Substitutions in a nanobody against a Methanosarcinales DNA repair methyltransferase

The target is methylated-DNA--[protein]-cysteine S-methyltransferase from Methanosarcinales, possibly a single domain of it: MDERKKLNDLVRYFSGEVIDFSYYEVDLSYLSDFEQKVLLEARKIPYGSVVTYSMLAEQIGQPGAARAVGNALRKNPTLVVIPCHRVVAKNGIGGYVLGVDAKRRLLELERRGLRHKAGRTLMGGRTV

The starting binder is a 118-residue nanobody: EVQLQESGGGLVQAGGSLRLSCAASGSWDFAYAVGWYRQAPGKQREVVAVIIIQVGRTYVDSVKGRFTISRDNAKNTVYLQMNSLKPEDTAVYYCNVPYPFDGVSPEWGKGTLVTVSS

Here is the predicted structure of the unmutated complex.
Amino acid sequence: MDERKKLNDLVRYFSGEVIDFSYYEVDLSYLSDFEQKVLLEARKIPYGSVVTYSMLAEQIGQPGAARAVGNALRKNPTLVVIPCHRVVAKNGIGGYVLGVDAKRRLLELERRGLRHKAGRTLMGGRTV
Amino acid sequence: EVQLQESGGGLVQAGGSLRLSCAASGSWDFAYAVGWYRQAPGKQREVVAVIIIQVGRTYVDSVKGRFTISRDNAKNTVYLQMNSLKPEDTAVYYCNVPYPFDGVSPEWGKGTLVTVSS
């Protein structure tokens, strides 16, 4: 049942809906403690927001570990649900397990999704 | 507008395999994801597999390890390889492509019937 709901929410996500995947169960038990911390911290990045590899390293108490953070993010077992595409380099988009083009498209989808949602509110909010 | 055509269904014994095809009449260049869905008699249509931007793949638990979704961009075709089929996999199978903002999602096709006999 949870996987079926997850797949339905993935379809809605790709249709441009703002979806929060942070409630889904993920099995990270086969990963190192460091890798688990990185992936769990990445789950906290909101839809339409980004952080840098260095910022994520600081958030897990490992300043200076940006390269190791990047390596850990490549071990993401469930793309989009764990939003590693929201972790970027300081001076660019950075890498992604599905390639840079896929990452750019996911980030673009989220920017457009926030703008579309904001355009439908009475307040007319701005995307972050 | 992209039109989708499913094919490859048929009658197969339990434990057998089928390969479904989802052919698009136009370019998939702006499609972020393609999903395979199934609808068993008396049930709602449900998603069983999604391929994300050509390489990312996610499946429902009931088909993990048995089904594989893949994409051939040169042919504008997405496949669902179904191995170790079970009677509970019996359904009409459909594909679809969500378009988030600029387009109209394709209408659902006729689907392709998969019948798995015990």

The site is mostly helical. One target stretch presents Leu7, Leu10, Val11 and Phe14, and another runs from Ala102 to His116, mixing leucines with arginines. All three CDRs and part of the nanobody framework meet this surface. Numbering is sequential along each chain and follows no antibody scheme. Every structure and binding outcome here is a computed prediction, with no measurement behind it. Each round makes substitutions in the running best, initially the starting binder, and is compared with it.

Round 1. Gly56Tyr + Thr58Leu + Phe101Lys alters CDR2 and CDR3. Gly56 has no steady contact, Thr58 lies against target Leu7 and Leu10, and Phe101 rests among target Gly16, Leu109, Arg112, Gly113 and His116. Predicted affinity falls, and the set is dropped. The variant cannot be placed with confidence. One possible cause is that lysine replaces a well-packed ring with a positive charge near target Arg112.

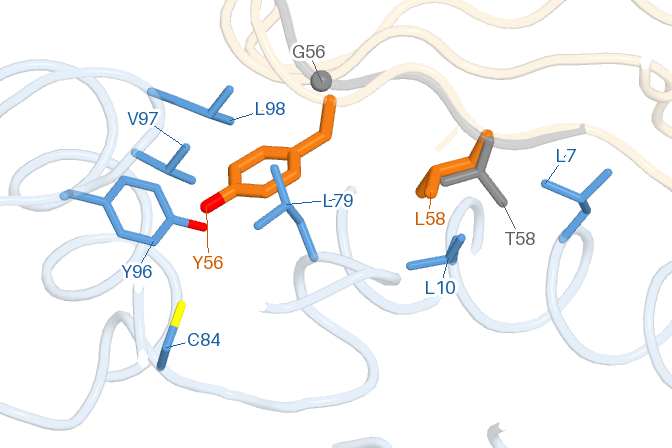
Gly56Tyr and Thr58Leu, laid onto the earlier pose near target Leu7, Leu10 and Leu79, with old side chains gray, new ones orange and target residues blue. Only one of the repeated predictions is pictured each time, with dashes for its possible hydrogen bonds; some don't hold up in repeat predictions, and the text doesn't count them.

Round 2. Tyr32Leu + Phe101Asp replaces the same CDR3 ring and a CDR1 tyrosine that contacts target Phe14, Arg105 and Leu109. The pair is predicted to impair binding and is not kept. No reliable pose emerges. Aspartate might complement the target's arginines, but it cannot supply a ring's nonpolar surface.

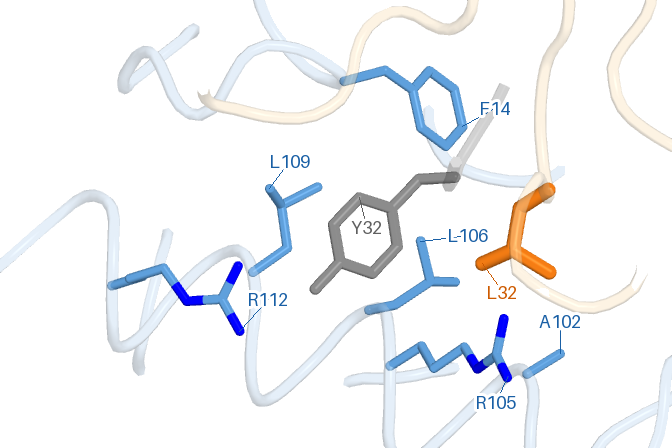
Tyr32Leu among target Phe14, Arg105 and Leu109.

Round 3. Tyr32Leu + Ala33Leu changes adjacent CDR1 residues, both touching target Phe14. Predicted affinity rises sharply, making this the running best. Leu32 keeps target Phe14 and Arg105 but gives up Leu109, while Leu33 spans target Leu10, Val11 and Phe14. The larger side chain at 33 probably fills hydrophobic space that alanine leaves empty, though it is not tested alone.

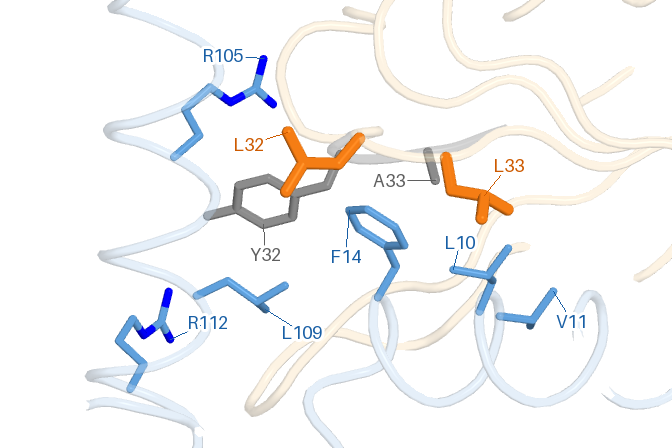
Tyr32Leu and Ala33Leu beside target Leu10, Val11, Phe14 and Arg105.

Round 4. In Ile53Gln + Pro98Leu, the CDR2 isoleucine contacts target Ala102, and the CDR3 proline sits against target Phe14 and Ser15. The pair is expected to hurt binding badly and is discarded. Gln53 meets target Leu98, and the binder's new Leu98 meets target Val11 and Phe14. Binder Leu33 loses target Leu10 and Val11, and binder Asp29 loses a backbone hydrogen bond to target Arg105. Removing proline may reshape CDR3 and displace CDR1.

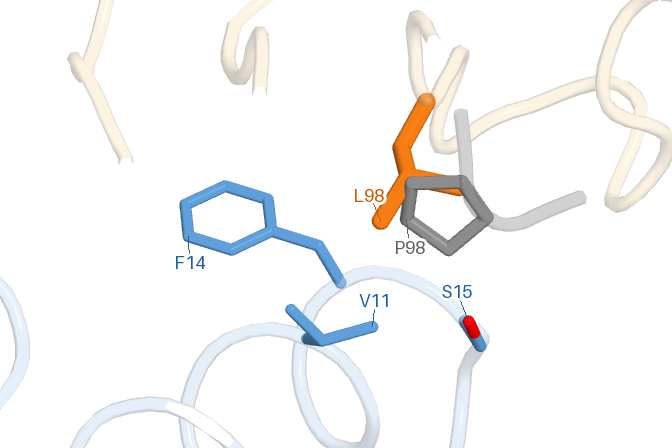
Pro98Leu beside target Val11, Phe14 and Ser15.

Round 5. Val55Ile + Pro100Asp changes a CDR2 contact with target Leu98 and a CDR3 contact with target Ser15 and Leu109. Predicted affinity decreases, so the running best stands. Ile55 keeps its partner, but Asp100 only grazes target Arg112. The proline's lost packing seems the likelier cost, even though a potentially repulsive approach between binder Asp61 and target Glu3 also disappears.

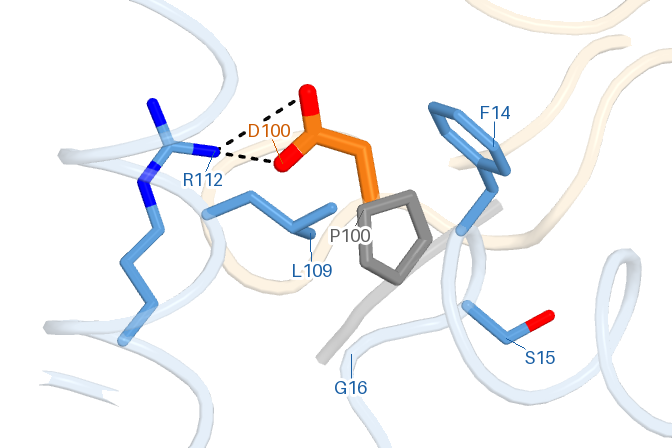
Pro100Asp near target Ser15, Leu109 and Arg112.

Round 6. Phe30Glu + Leu33Phe returns to CDR1, where Phe30 brushes target Arg105 and Leu33 covers target Leu10, Val11 and Phe14. This is predicted to impair binding and is set aside. Phe33 keeps the same partners, Glu30 makes a backbone hydrogen bond to target Arg105, and binder Val47 gains target Val11. These contacts do not explain the decline.

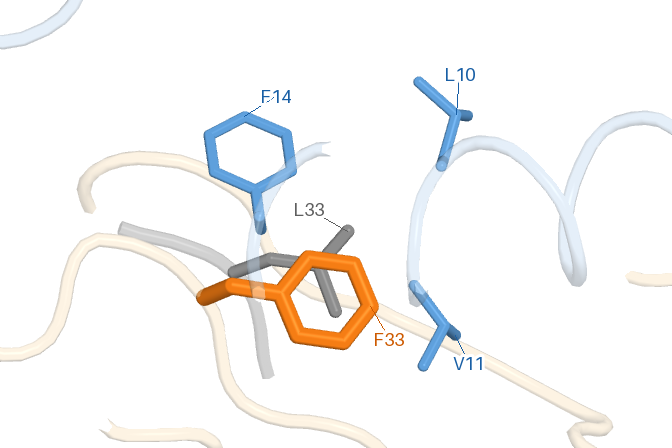
Leu33Phe against target Leu10, Val11 and Phe14.

Round 7. Pro98Leu + Asp102Glu replaces the CDR3 proline on target Phe14 and Ser15 and lengthens an aspartate that currently just reaches target Arg112. Predicted affinity falls steeply, and neither is kept. The complex has no dependable pose. Since glutamate preserves the charge and Pro98Leu also features in round 4, suspicion rests on the proline's removal.

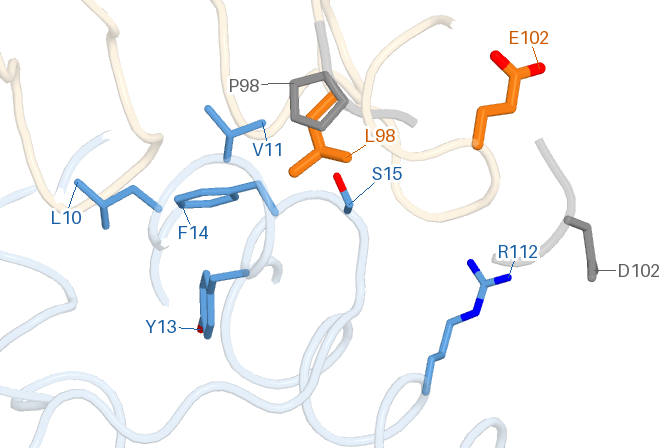
Pro98Leu and Asp102Glu, laid onto the earlier pose near target Phe14, Ser15 and Arg112.

Round 8. Val50Glu + Thr58Ser + Tyr59Arg alters CDR2. Val50 and Thr58 lie against target Leu7, and Tyr59 skims target Glu3 and Leu7. The set is predicted to impair binding severely and is dropped. Its placement is uncertain, but burying glutamate against a leucine would plausibly cost it water without providing a charged partner.

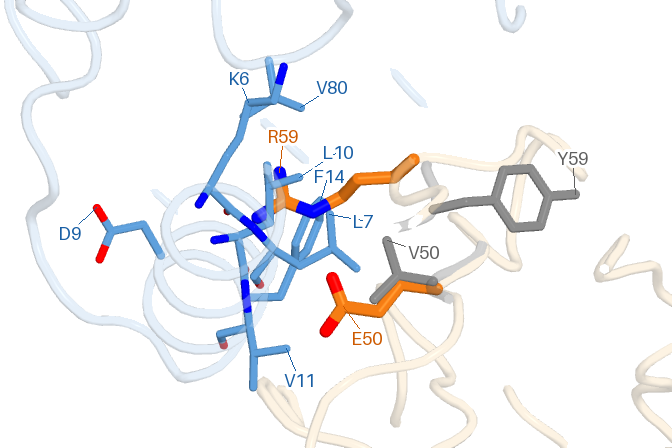
Tyr59Arg and Val50Glu, laid onto the earlier pose near target Lys6, Leu7 and Leu10.

Round 9. Asp29Glu + Ala31Pro changes CDR1 beside target Arg105, with which Asp29 forms a backbone hydrogen bond and Ala31 makes glancing contact. Predicted affinity is essentially unchanged, and the running best stays. Glu29 has no steady partner, and Pro31 remains peripheral. The hydrogen bond apparently contributes little.

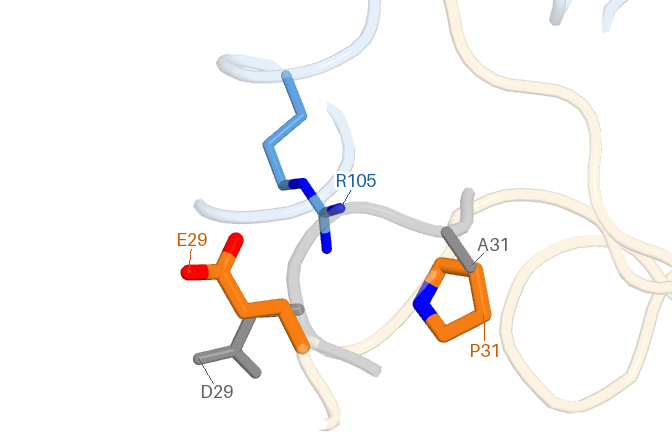
Asp29Glu and Ala31Pro near target Arg105.

Round 10. Tyr99Asn + Pro100Leu + Asp102Thr rewrites part of CDR3. Tyr99 and Asp102 lightly touch target Ser15 and Arg112, respectively, while Pro100 fits against target Ser15 and Leu109. Predicted affinity decreases greatly, and the set is discarded. No trustworthy pose results. Leucine is nonpolar but lacks proline's backbone constraint, so a loosened loop is one possible explanation.

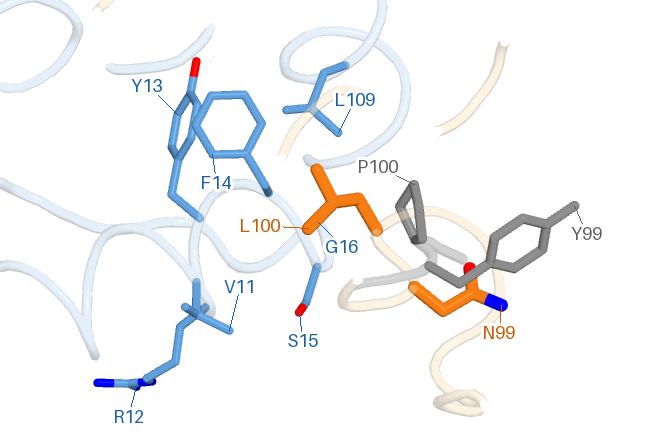
Pro100Leu and Tyr99Asn, laid onto the earlier pose near target Phe14, Ser15 and Leu109.

Round 11. Phe30Gly + Gly56Tyr removes a CDR1 ring that scarcely meets target Arg105 and adds one at a CDR2 position with no steady partner. The pair is expected to help binding and becomes the running best. Gly30 makes a backbone hydrogen bond to target Arg105, and Tyr56 reaches target Leu79. Binder Val47, Ile53 and Pro98 gain target Asn8, Leu106 and Val11, respectively. Extending the interface onto the target's loop may matter most, since a similar hydrogen bond brings no net benefit in round 6.

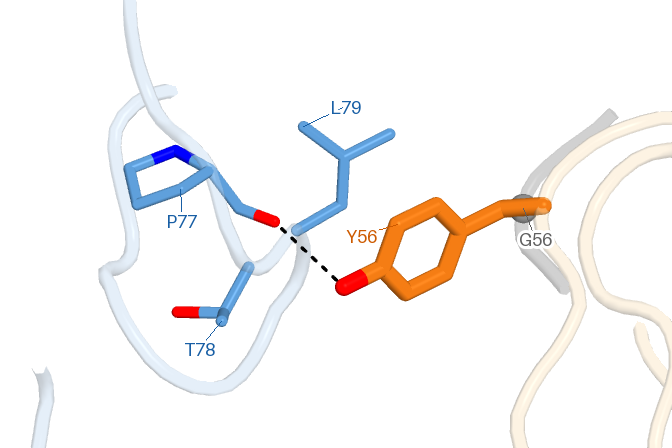
Gly56Tyr beside target Pro77, Thr78 and Leu79.

Round 12. Gly103Glu + Ser105Thr changes CDR3 residues that have no lasting contact with the target. Predicted affinity holds about level, and the pair is not adopted. Glu103 forms a salt bridge with target Arg112, while Thr105 stays unengaged. A salt bridge at the rim may barely repay the cost of drawing its charges away from water.

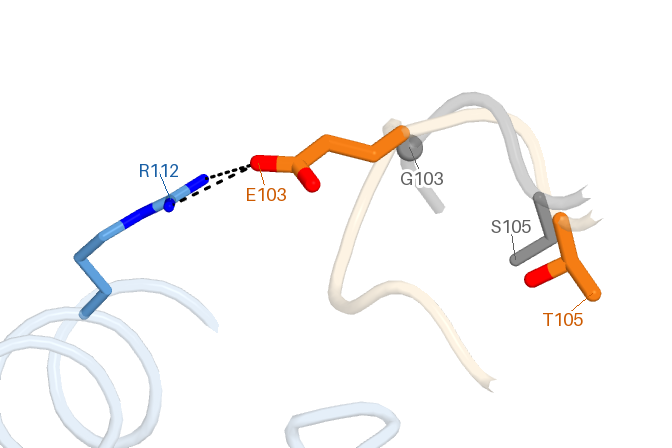
Gly103Glu and Ser105Thr, with target Arg112.

Round 13. Pro98Ile + Pro100Met + Phe101Tyr replaces the CDR3 residues that together cover target Val11, Phe14, Ser15 and the pocket around Leu109. Predicted affinity falls, leaving the running best in place. Ile98 keeps target Phe14 and Ser15, Met100 shifts to target Arg105, Glu108 and Arg112, and Tyr101 only brushes target Arg112. Binder Leu33 also loses target Leu10. The loop seems to slip from its seat, whether through the lost prolines or the added hydroxyl.

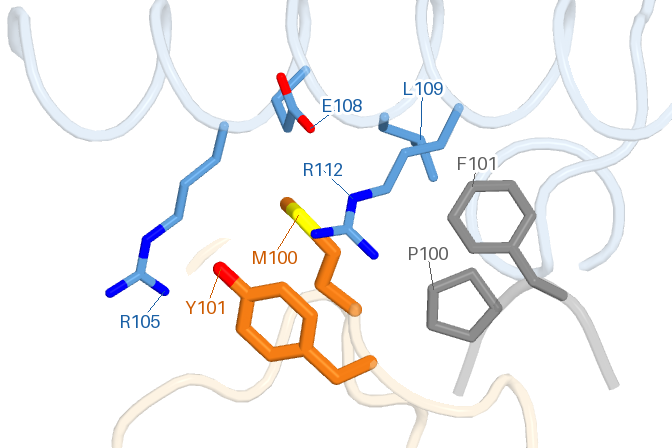
Pro100Met and Phe101Tyr near target Arg105, Glu108, Leu109 and Arg112, with the old binder laid onto the new pose.

Round 14. Leu32Thr + Phe101Ala shrinks the CDR1 residue on target Phe14 and Arg105 and the CDR3 ring between target Leu109 and His116. This is expected to hurt binding greatly and is dropped. Thr32 retains only target Phe14, and Ala101 merely skims target Ser15, Gly16 and His116. Binder Leu33 and Pro98 lose target Leu10 and Val11, respectively. Emptying the ring's pocket probably loosens neighbouring contacts too.

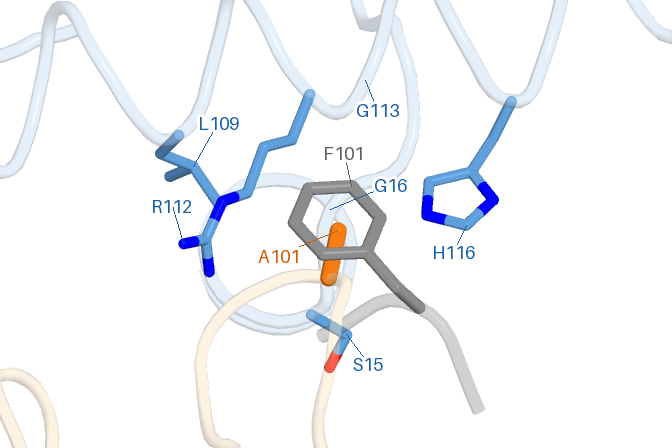
Phe101Ala among target Gly16, Leu109, Arg112, Gly113 and His116.

Round 15. Val50Ala + Tyr56Gly trims the CDR2 side chains on target Leu7 and Leu79. Predicted affinity decreases markedly, so neither is kept. Ala50 hardly reaches its leucine, and Gly56 has no steady partner. Binder Tyr37 and Val47 pick up target Val11, but binder Leu33 and Ile53 lose target Leu10 and Ala102, respectively. The rearrangement apparently cannot replace the missing hydrophobic bulk.

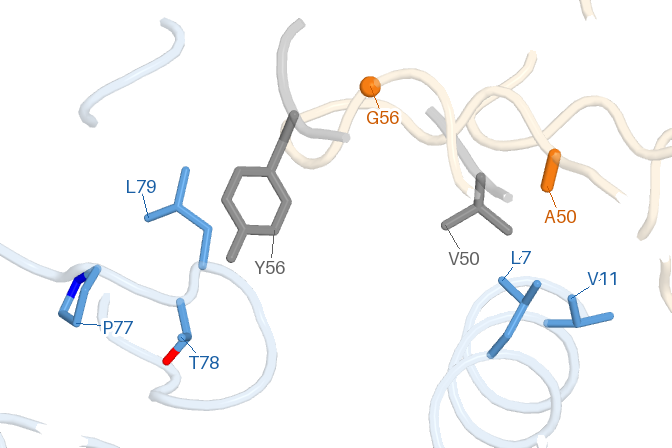
Tyr56Gly and Val50Ala near target Leu79 and Leu7.

Round 16. Ile53Phe + Val55Ser + Thr58Leu stays in CDR2. Ile53 contacts target Leu98, Ala102 and Leu106, Val55 grazes target Leu98, and Thr58 lies on target Leu7. The set is predicted to improve binding and becomes the running best. Phe53 keeps the isoleucine's partners and adds target Arg105, while Ser55 and Leu58 keep their predecessors' contacts. Binder Val47 and Ile52 lose target Asn8 and Leu10, respectively. A broader ring at 53 and a less polar partner for target Leu7 could both contribute.

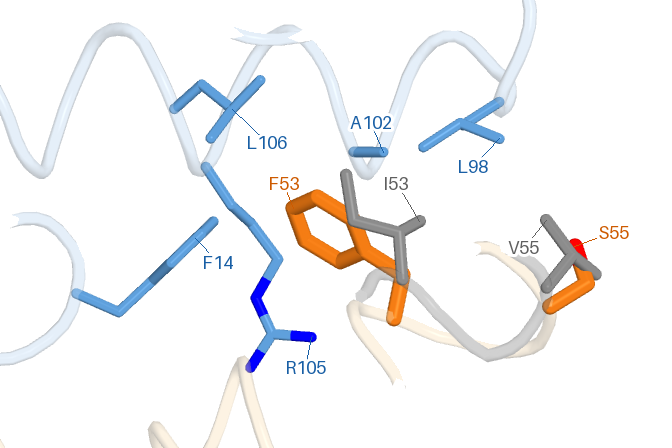
Ile53Phe and Val55Ser near target Leu98, Ala102, Arg105 and Leu106.

Round 17. Leu58Ser + Phe101Tyr + Asp102Phe changes the CDR2 contact with target Leu7, the CDR3 ring beside target Leu109, and an aspartate now salt-bridged to target Arg112. Predicted affinity falls, and the set is discarded. Ser58 only skims target Glu3, Lys6 and Leu7. Tyr101 keeps just target Arg112, Phe102 meets target His116, and binder Pro100 loses target Ser15. Tyrosine leaves the pocket as in round 13, suggesting that its hydroxyl fits poorly.

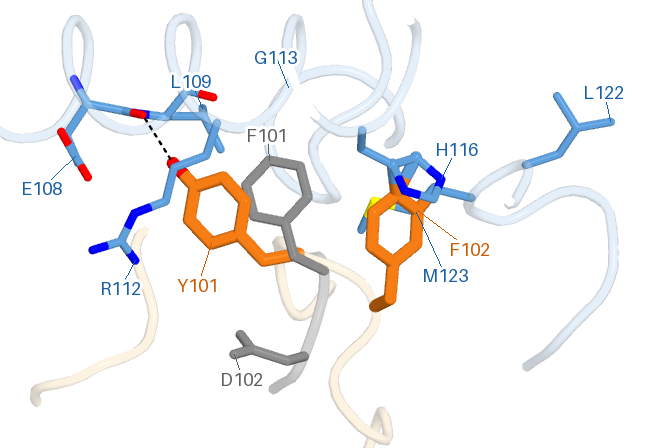
Phe101Tyr and Asp102Phe near target Leu109, Arg112 and His116.

Round 18. Tyr56His + Pro100Ser alters CDR2 and CDR3. Tyr56 now contacts target Leu79 and Leu98 and hydrogen-bonds to the Leu79 backbone, while Pro100 rests on target Ser15 and Leu109. The pair is predicted to impair binding strongly and is not kept. His56 preserves both interactions with target Leu79 but loses target Leu98, and Ser100 has no steady contact. Lost nonpolar packing at either position could be responsible.

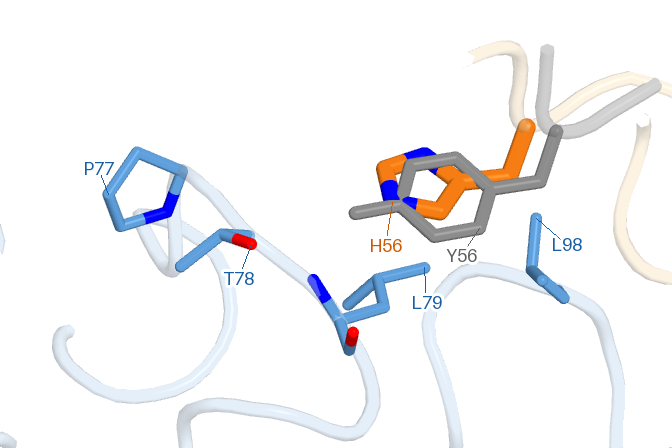
Tyr56His near target Thr78, Leu79 and Leu98.

The best design overall comes from round 16 and carries Phe30Gly + Tyr32Leu + Ala33Leu + Ile53Phe + Val55Ser + Gly56Tyr + Thr58Leu. Its interface is modelled with confidence, and its predicted affinity is far above that of the start.

Its sequence is: EVQLQESGGGLVQAGGSLRLSCAASGSWDGALLVGWYRQAPGKQREVVAVIIFQSYRLYVDSVKGRFTISRDNAKNTVYLQMNSLKPEDTAVYYCNVPYPFDGVSPEWGKGTLVTVSS

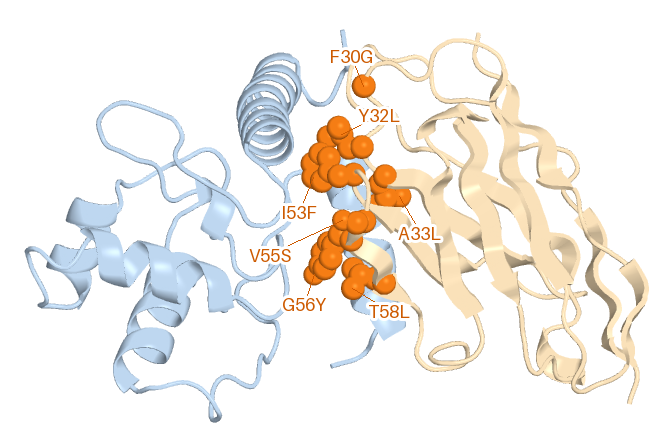
The whole final complex, with the target pale blue, the binder pale orange and side chains that differ from the start as orange spheres.

For this target, the predictions favor broad nonpolar coverage, although substitutions made in groups leave individual credit uncertain. In CDR1, they favor leucines at 32 and 33 around target Phe14, with Leu33 reaching target Leu10 and Val11. In CDR2, they favor Val50 and Leu58 on target Leu7, Ile52 on target Phe14, phenylalanine at 53 against target Ala102, Arg105 and Leu106, and tyrosine at 56 on target Leu79 and Leu98. In CDR3, they favor keeping Pro98 and Pro100 beside target Ser15 and Phe101 in the pocket around target Leu109, as every variant replacing one of these has lower predicted affinity.

Binder Glu46 and Asp102 retain salt bridges with target Arg4 and Arg112, but another bridge at the rim brings no predicted gain. The predictions argue against charged or smaller side chains at 50 and 101, a hydroxyl on the ring at 101, and giving up the CDR3 prolines, even for larger hydrophobic residues.